Scientist: The target is the replicative DNA helicase from Bacteroides, possibly just one domain of it: MSEIINPQDAELEEIILGSCLIESKAITLIADILRPEAFYNEKNLEIYATLQSMYRNGQKIDIITVKEELARRGKLEFIGGPYTLAHISGV

The starting binder is this nanobody: EVQLVESGGGLVQAGGSLRLFCAASGFTLDDYVNAWLRQAPGKRREWVALIVGEDDEVYADSVKDRFTISRDNAKNTVSLQMNSLKPEDTAIYFCARMDNNGRSLWGQGTQVTVSS

Backbone model:
């Protein structure tokens, strides 16, 4: 579904994802409040769904482990490759 | 009207303290992801702290042990206590929240300037 995304919504999506990639405690706080469907950007939705799943399975979360899990799911290229994770984590 | 309004910014000497406030009107803060973010001149906006639920907080490494985010449900405000301020903390500070549908609401920002 292609929709026009409010730029401020997109920026906050990336900031929240970046916090989860850098600080693993962030996903523990957010996972019960935000559903993946809250993310308008399909790539951000997939990254968040992956984070949420990893958290619930007790997996360690950092940029490397998330990259590996996205690759395992066949989704790393879909989200734009490792560059996307590096970019989000730098915000 | 639904809005967030920041206050408490200003000029402070390095090593000093400042407390920022974010007041919500038209909605209650208590079931959202609430955040403080900042943007220094010429840099991207970066997160500073998140608060979720009643007292669950996470901080960026650059501000850990110096900044404290808190929420006052009676006043419908989120605040940021900033201690041991450094010139590097100089930025416009923004309050924001994200709801369950991914909609953001941002305040206008408040300037914090830390002199050396």
């Amino acid at each position: 579904m292609s929709e026009i995304i409010n730029p401020q919504d997109a920026e906050l999506e990336e900031i929240i994802l970046g916090s989860c990639l850098i600080e693993s405690k962030a996903i523990t706080l957010i996972a019960d409040i935000l559903r993946p469907e809250a993310f308008y950007n399909e790539k951000n939705l997939e990254i968040y769904a992956t984070l949420q799943s990893m958290y619930r399975n007790g997996q360690k979360i950092d940029i490397i482990t998330v990259k590996e899990e996205l690759a395992r799911r066949g989704k790393l290229e879909f989200i734009g490759g490792p560059y996307t994770l590096a970019h989000i984590s730098g915000v | 009207e639904v809005q967030l309004v920041e206050s408490g910014g200003g000029l402070v000497q390095a090593g000093g303290s400042l407390r920022l406030f974010c007041a919500a009107s038209g909605f209650t803060l208590d079931d959202y992801v609430n955040a403080w973010l900042r943007q220094a001149p010429g840099k991207r906006r970066e997160w500073v702290a998140l608060i979720v639920g009643e007292d669950d907080e996470v901080y960026a490494d650059s501000v850990k042990d110096r900044f404290t985010i808190s929420r006052d449900n009676a006043k419908n405000t989120v605040s940021l206590q900033m201690n041991s301020l450094k010139p590097e903390d100089t930025a416009i500070y923004f309050c924001a929240r994200m709801d369950n549908n991914g909609r953001s609401l941002w305040g206008q920002g408040t300037q914090v300037t830390v002199s050396s």

Colleague: Every structure and binding outcome here is predicted by computation rather than measured.

Scientist: Numbering sequentially along each chain, the first trial is R103->P in the binder's CDR3 loop. What happens?

Colleague: The arginine forms a salt bridge with target D9, and both hydrogen bonds to and rests against target Y40. With proline, predicted binding is stronger. P103 only grazes D9, while binder M98 trades target L12 and I16 for A38 and F39. Proline restricts the backbone, so a favorable loop shape may outweigh the lost polar contacts. This becomes the parent, the design that we build on and compare against.

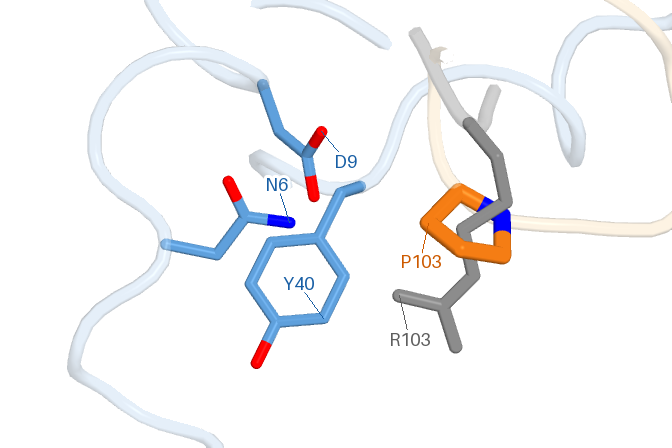
R103->P near target N6, D9 and Y40, with the old side chain gray, the new one orange and target residues blue. Throughout, dashed lines are the polar contacts of just the one model drawn; only those that persist from model to model count as bonds in the text.

Scientist: What about M98->R with D99->S, both in CDR3?

Colleague: M98 lies against target E13, L34, A38 and F39, and D99 brushes L34 and A38. The pair comes out far behind in the prediction, with no reliable placement on the target. A charge may be poorly tolerated in that largely hydrophobic patch, but either substitution could be responsible.

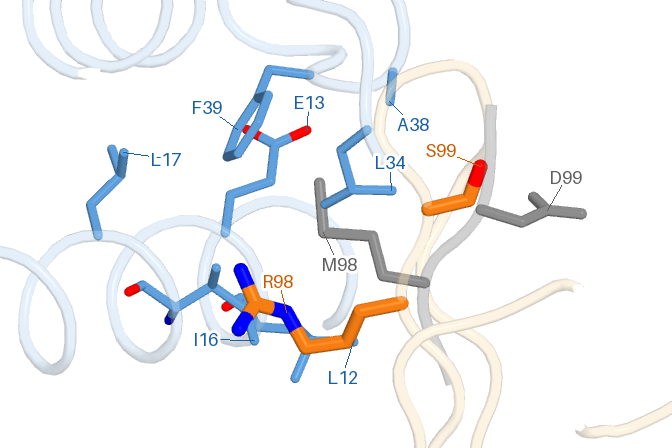
M98->R and D99->S overlaid on the parent's pose, with target L12, E13, I16, L17, L34, A38 and F39.

Scientist: And P103->K, where the proline just grazes target D9?

Colleague: Predicted affinity decreases, so proline stays. Lysine finds no lasting partner. Binder N100 gains target I33, and binder M98 slips from target A38 and F39 back to L12 and I16. Both flexible, positive residues trail proline here, suggesting that loop shape matters more than charge.

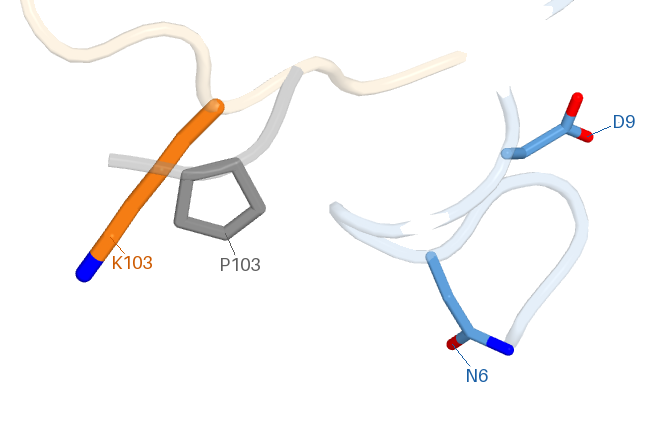
P103->K with target N6 and D9.

Scientist: How does its neighbor fare with S104->P?

Colleague: The serine makes a backbone hydrogen bond to target D9 and touches target L12. The variant comes out ahead in the prediction and becomes the parent. The hydrogen bond goes, but the proline ring sits against both D9 and L12. Consecutive prolines may hold this end of CDR3 in a shape that suits the target helix.

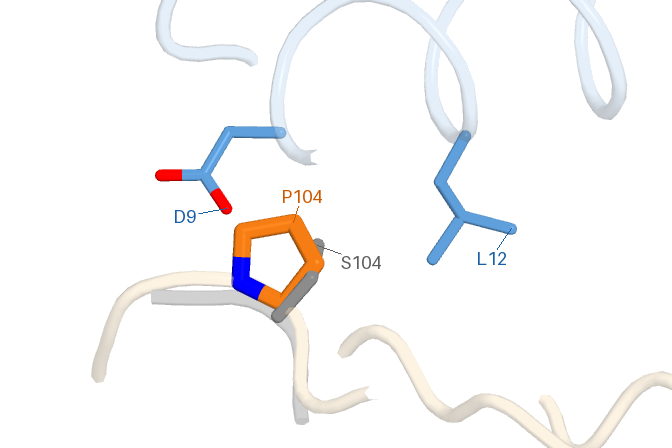
S104->P with target D9 and L12.

Scientist: What does N100->P do in the same loop?

Colleague: The asparagine hydrogen bonds to the backbone of target I33 and R35 and leans on L34 and R35. Predicted binding is much weaker, and the parent stands. Of those contacts, proline keeps only L34, while binder M98 gains target L12 and loses A38. Proline cannot donate hydrogen bonds, which probably explains much of the cost.

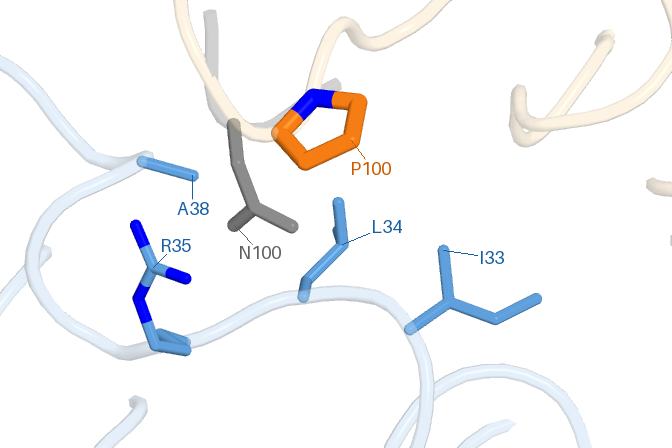
N100->P with target I33, L34, R35 and A38.

Scientist: Next is M98->L with P104->N. The methionine touches target E13, L34, A38 and F39, and the proline touches target D9 and L12.

Colleague: By the model, this design is far less likely to bind, and no trustworthy arrangement of the complex emerges. Branched leucine may fit poorly where methionine can bend, or asparagine may loosen the loop. The trial cannot separate them, and neither is kept.

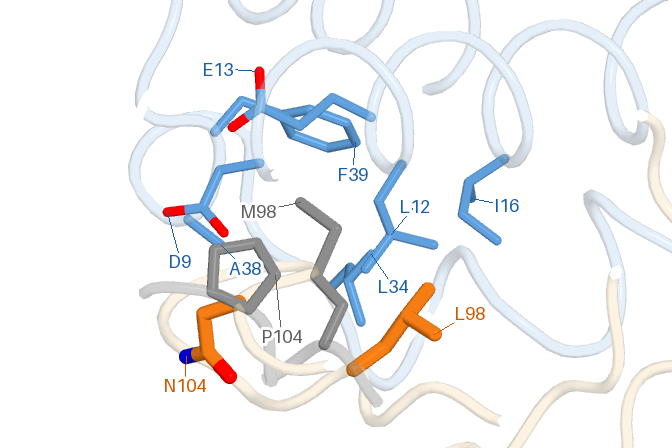
M98->L and P104->N with target D9, L12, E13, I16, L34, A38 and F39.

Scientist: In CDR2, binder E57 has a backbone hydrogen bond to target K25. What comes of E57->K?

Colleague: Predicted affinity is essentially unchanged, so the parent keeps E57. Lysine makes the same bond. A contact through the backbone can be indifferent to the side chain, which would explain why reversing the charge matters so little.

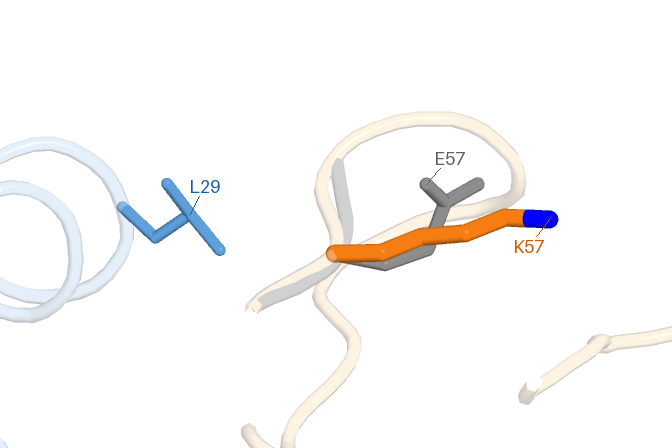
E57->K with target L29.

Scientist: And L50->I, also in CDR2?

Colleague: The leucine lightly touches target S19, A26 and I30. The variant comes out about level in the prediction and is not adopted. Isoleucine skims target I16, S19 and I30. Binder V33 gains contact with target I33, while binder R45 loses target I15. One loose hydrophobic fit seems to replace another.

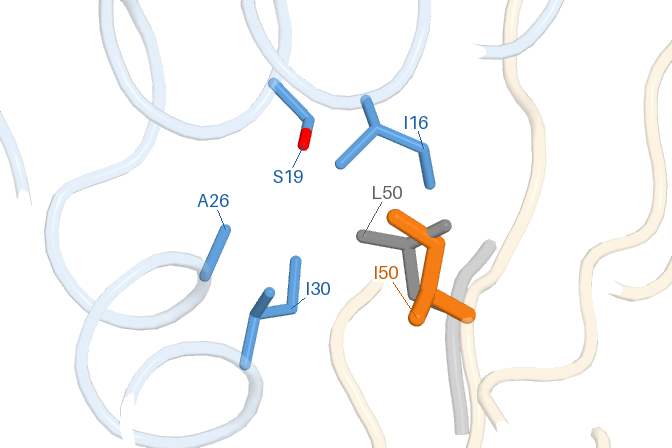
L50->I with target I16, S19, A26 and I30.

Scientist: What about N100->E, replacing the asparagine that bonds to the backbone of target I33 and R35?

Colleague: Predicted affinity decreases sharply, so N100 stays. Glutamate lies against target R35 and forms a salt bridge with it, and binder P103 picks up target Y40, but the backbone bonds and the L34 contact disappear. Asparagine's amide can donate hydrogen bonds to backbone carbonyls. Neither charged glutamate nor proline can, which plausibly explains both results.

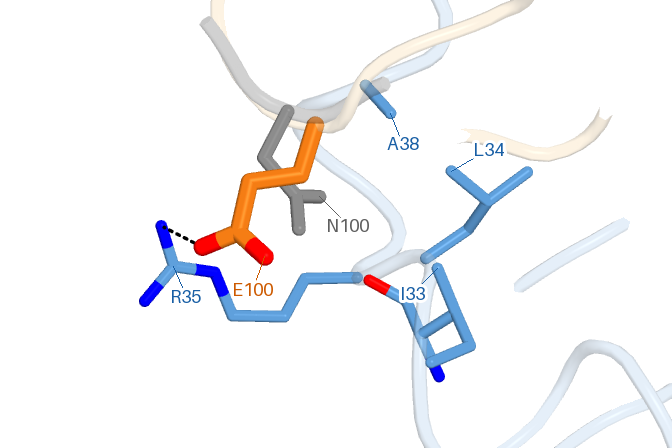
N100->E with target I33, L34, R35 and A38.

Scientist: Binder D56 in CDR2 rests on target L29. How does D56->F fare?

Colleague: It falls far behind the parent in the prediction and is dropped. The ring spreads over target E23, K25, A26 and L29, and the binder shifts. Binder V33 and V52 gain target I16 and I30 respectively, and binder D55 forms a salt bridge with target K25. However, framework R44 loses its hydrogen bond to the backbone of target H87, and framework R45 loses its packing and salt bridge with target E11. The local gains seem to come at the expense of those anchors.

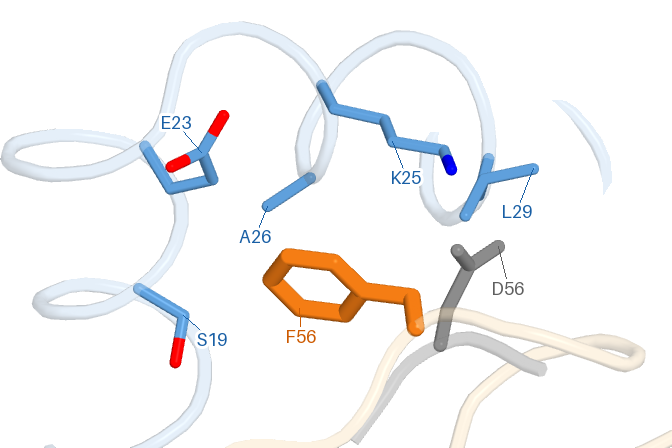
D56->F with the parent overlaid on the new pose, showing target S19, E23, K25, A26 and L29.

Scientist: What happens with L50->W and V52->P together in CDR2?

Colleague: L50 skims target S19, A26 and I30, and V52 sits against target L29 and I33. Predicted binding is much weaker, so neither is kept. Tryptophan presses on target I16, S19, A26 and I30, and proline on L29 and I30. Binder R45 gains a backbone hydrogen bond to target E11, and binder M98 reaches target L12. Yet binder R44, W47 and E57 lose contacts with target H87, E23 and K25 respectively. The added bulk or the constrained backbone may disturb the wider fit.

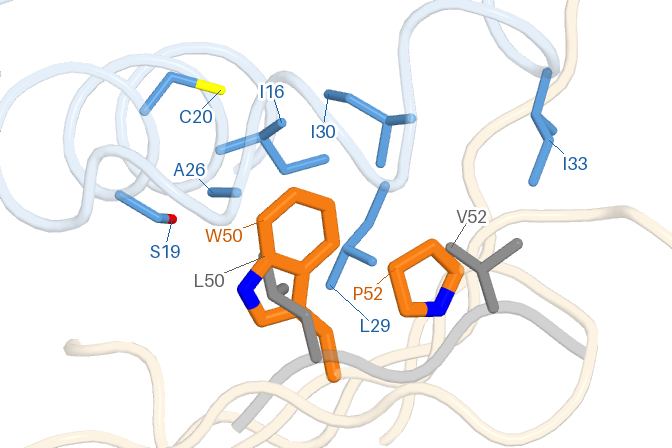
L50->W and V52->P with target I16, S19, C20, A26, L29, I30 and I33.

Scientist: And Y32->N in CDR1 with V52->Y?

Colleague: Binder Y32 only brushes target I33, while V52 contacts target L29 and I33. The model makes this pair much less likely to bind, and the parent stands. N32 remains marginal, and Y52 covers target L29, I30 and I33, but binder R45 loses target I15 and binder W47 loses target E23. The large ring at 52 may prop the framework away, though its effect is not isolated.

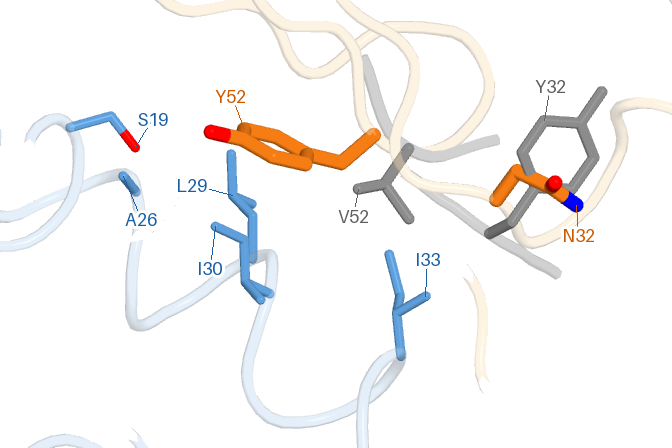
Y32->N and V52->Y with target S19, A26, L29, I30 and I33.

Scientist: What about V33->L in CDR1 with V52->G?

Colleague: In the parent, V33 touches target L34, and V52 touches target L29 and I33. Predicted affinity increases, and both substitutions enter the parent. Leucine reaches target I16, I30, I33 and L34, while glycine hardly meets L29 and I33. Binder L50 gains target I30 and binder M98 gains target L12, although binder D56 now sits near the similarly charged target D32. Leucine may fill the hydrophobic surface while glycine makes room, but the credit belongs to the pair.

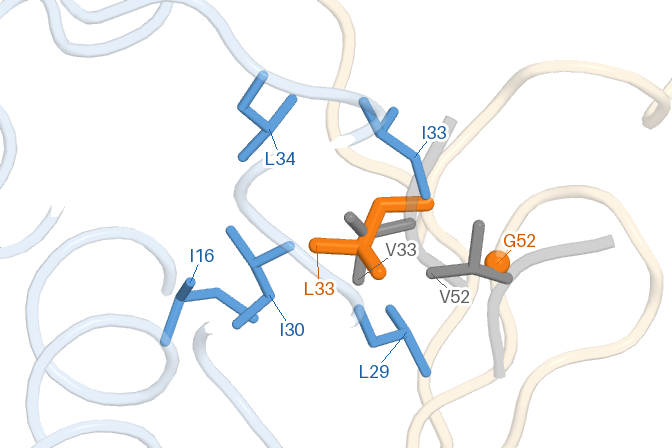
V33->L and V52->G with target I16, L29, I30, I33 and L34.

Scientist: Binder Y32 still brushes target I33. What does Y32->S do?

Colleague: Predicted binding is about the same, and tyrosine stays. Serine makes equally faint contact with that isoleucine, so the ring probably contributes little at the interface.

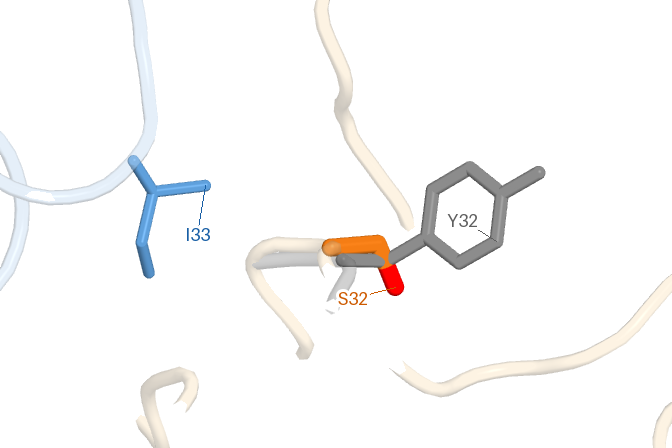
Y32->S with target I33.

Scientist: How does N100->E fare on this parent?

Colleague: N100 still bonds to the backbone of target I33 and R35 and lies against L34 and R35. The variant comes out behind in the prediction and is set aside. Glutamate again touches R35 and forms a salt bridge with it, which apparently cannot replace the asparagine's contacts in either parent.

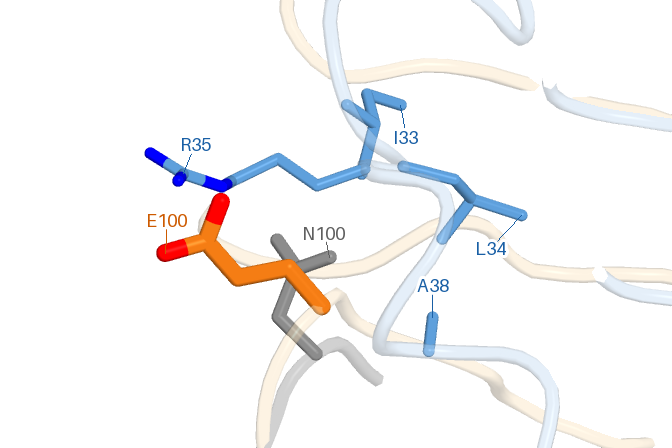
N100->E beside target I33, L34, R35 and A38.

Scientist: And E54->D in CDR2, where the glutamate has no consistent target contact?

Colleague: Predicted affinity holds steady, and the parent is retained. Aspartate finds no partner either, so shortening this side chain probably leaves the interface alone.

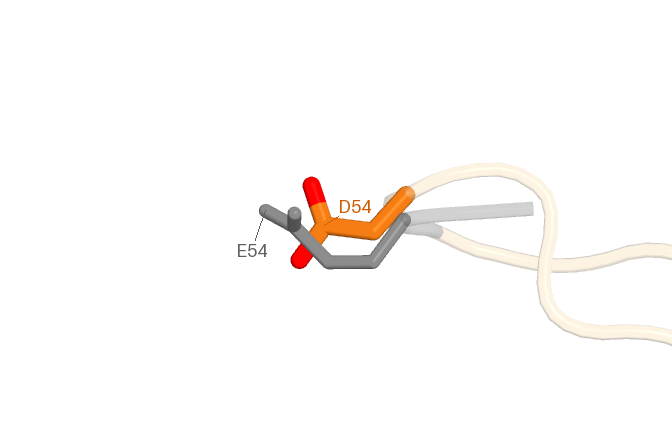
E54->D, with no target residue near enough to draw.

Scientist: Which design is best overall?

Colleague: The one carrying V33->L, V52->G, R103->P and S104->P. Its predicted binding is much stronger than the starting design's, and its interface is modelled with confidence. Its sequence is: EVQLVESGGGLVQAGGSLRLFCAASGFTLDDYLNAWLRQAPGKRREWVALIGGEDDEVYADSVKDRFTISRDNAKNTVSLQMNSLKPEDTAIYFCARMDNNGPPLWGQGTQVTVSS

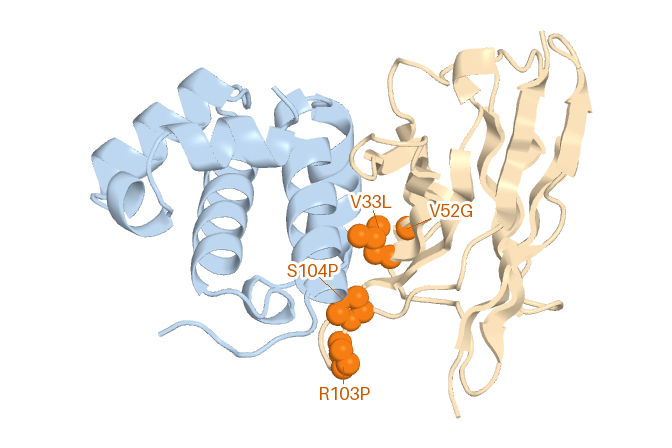
The final complex, with the target pale blue, the binder pale orange and side chains that differ from the start as orange spheres.

Scientist: So what does this target want from a binder?

Colleague: The predictions favor hydrophobic cover for target I16, I30, I33 and L34, supplied by leucine at binder 33 alongside glycine at 52. In CDR3, they favor prolines at 103 and 104 near target D9 and L12, and asparagine at 100 to bond with the target's backbone. Binder M98 fits against target L34, A38 and F39, though its replacements appear only in pairs.

The framework also carries the modelled interface, although no trial substitutes it. Binder L37, W47 and W106 provide hydrophobic contact around target L12 and I15, while positive R44, R45 and K64 meet target H87, E11 and E23 respectively.

Binder positions 32, 54 and 57 tolerate the single substitutions tried. The predictions disfavor lysine or arginine at 103, trading N100's hydrogen bonds for a salt bridge, and designs with large aromatics at 50, 52 or 56, all of which gain local packing while losing framework contacts.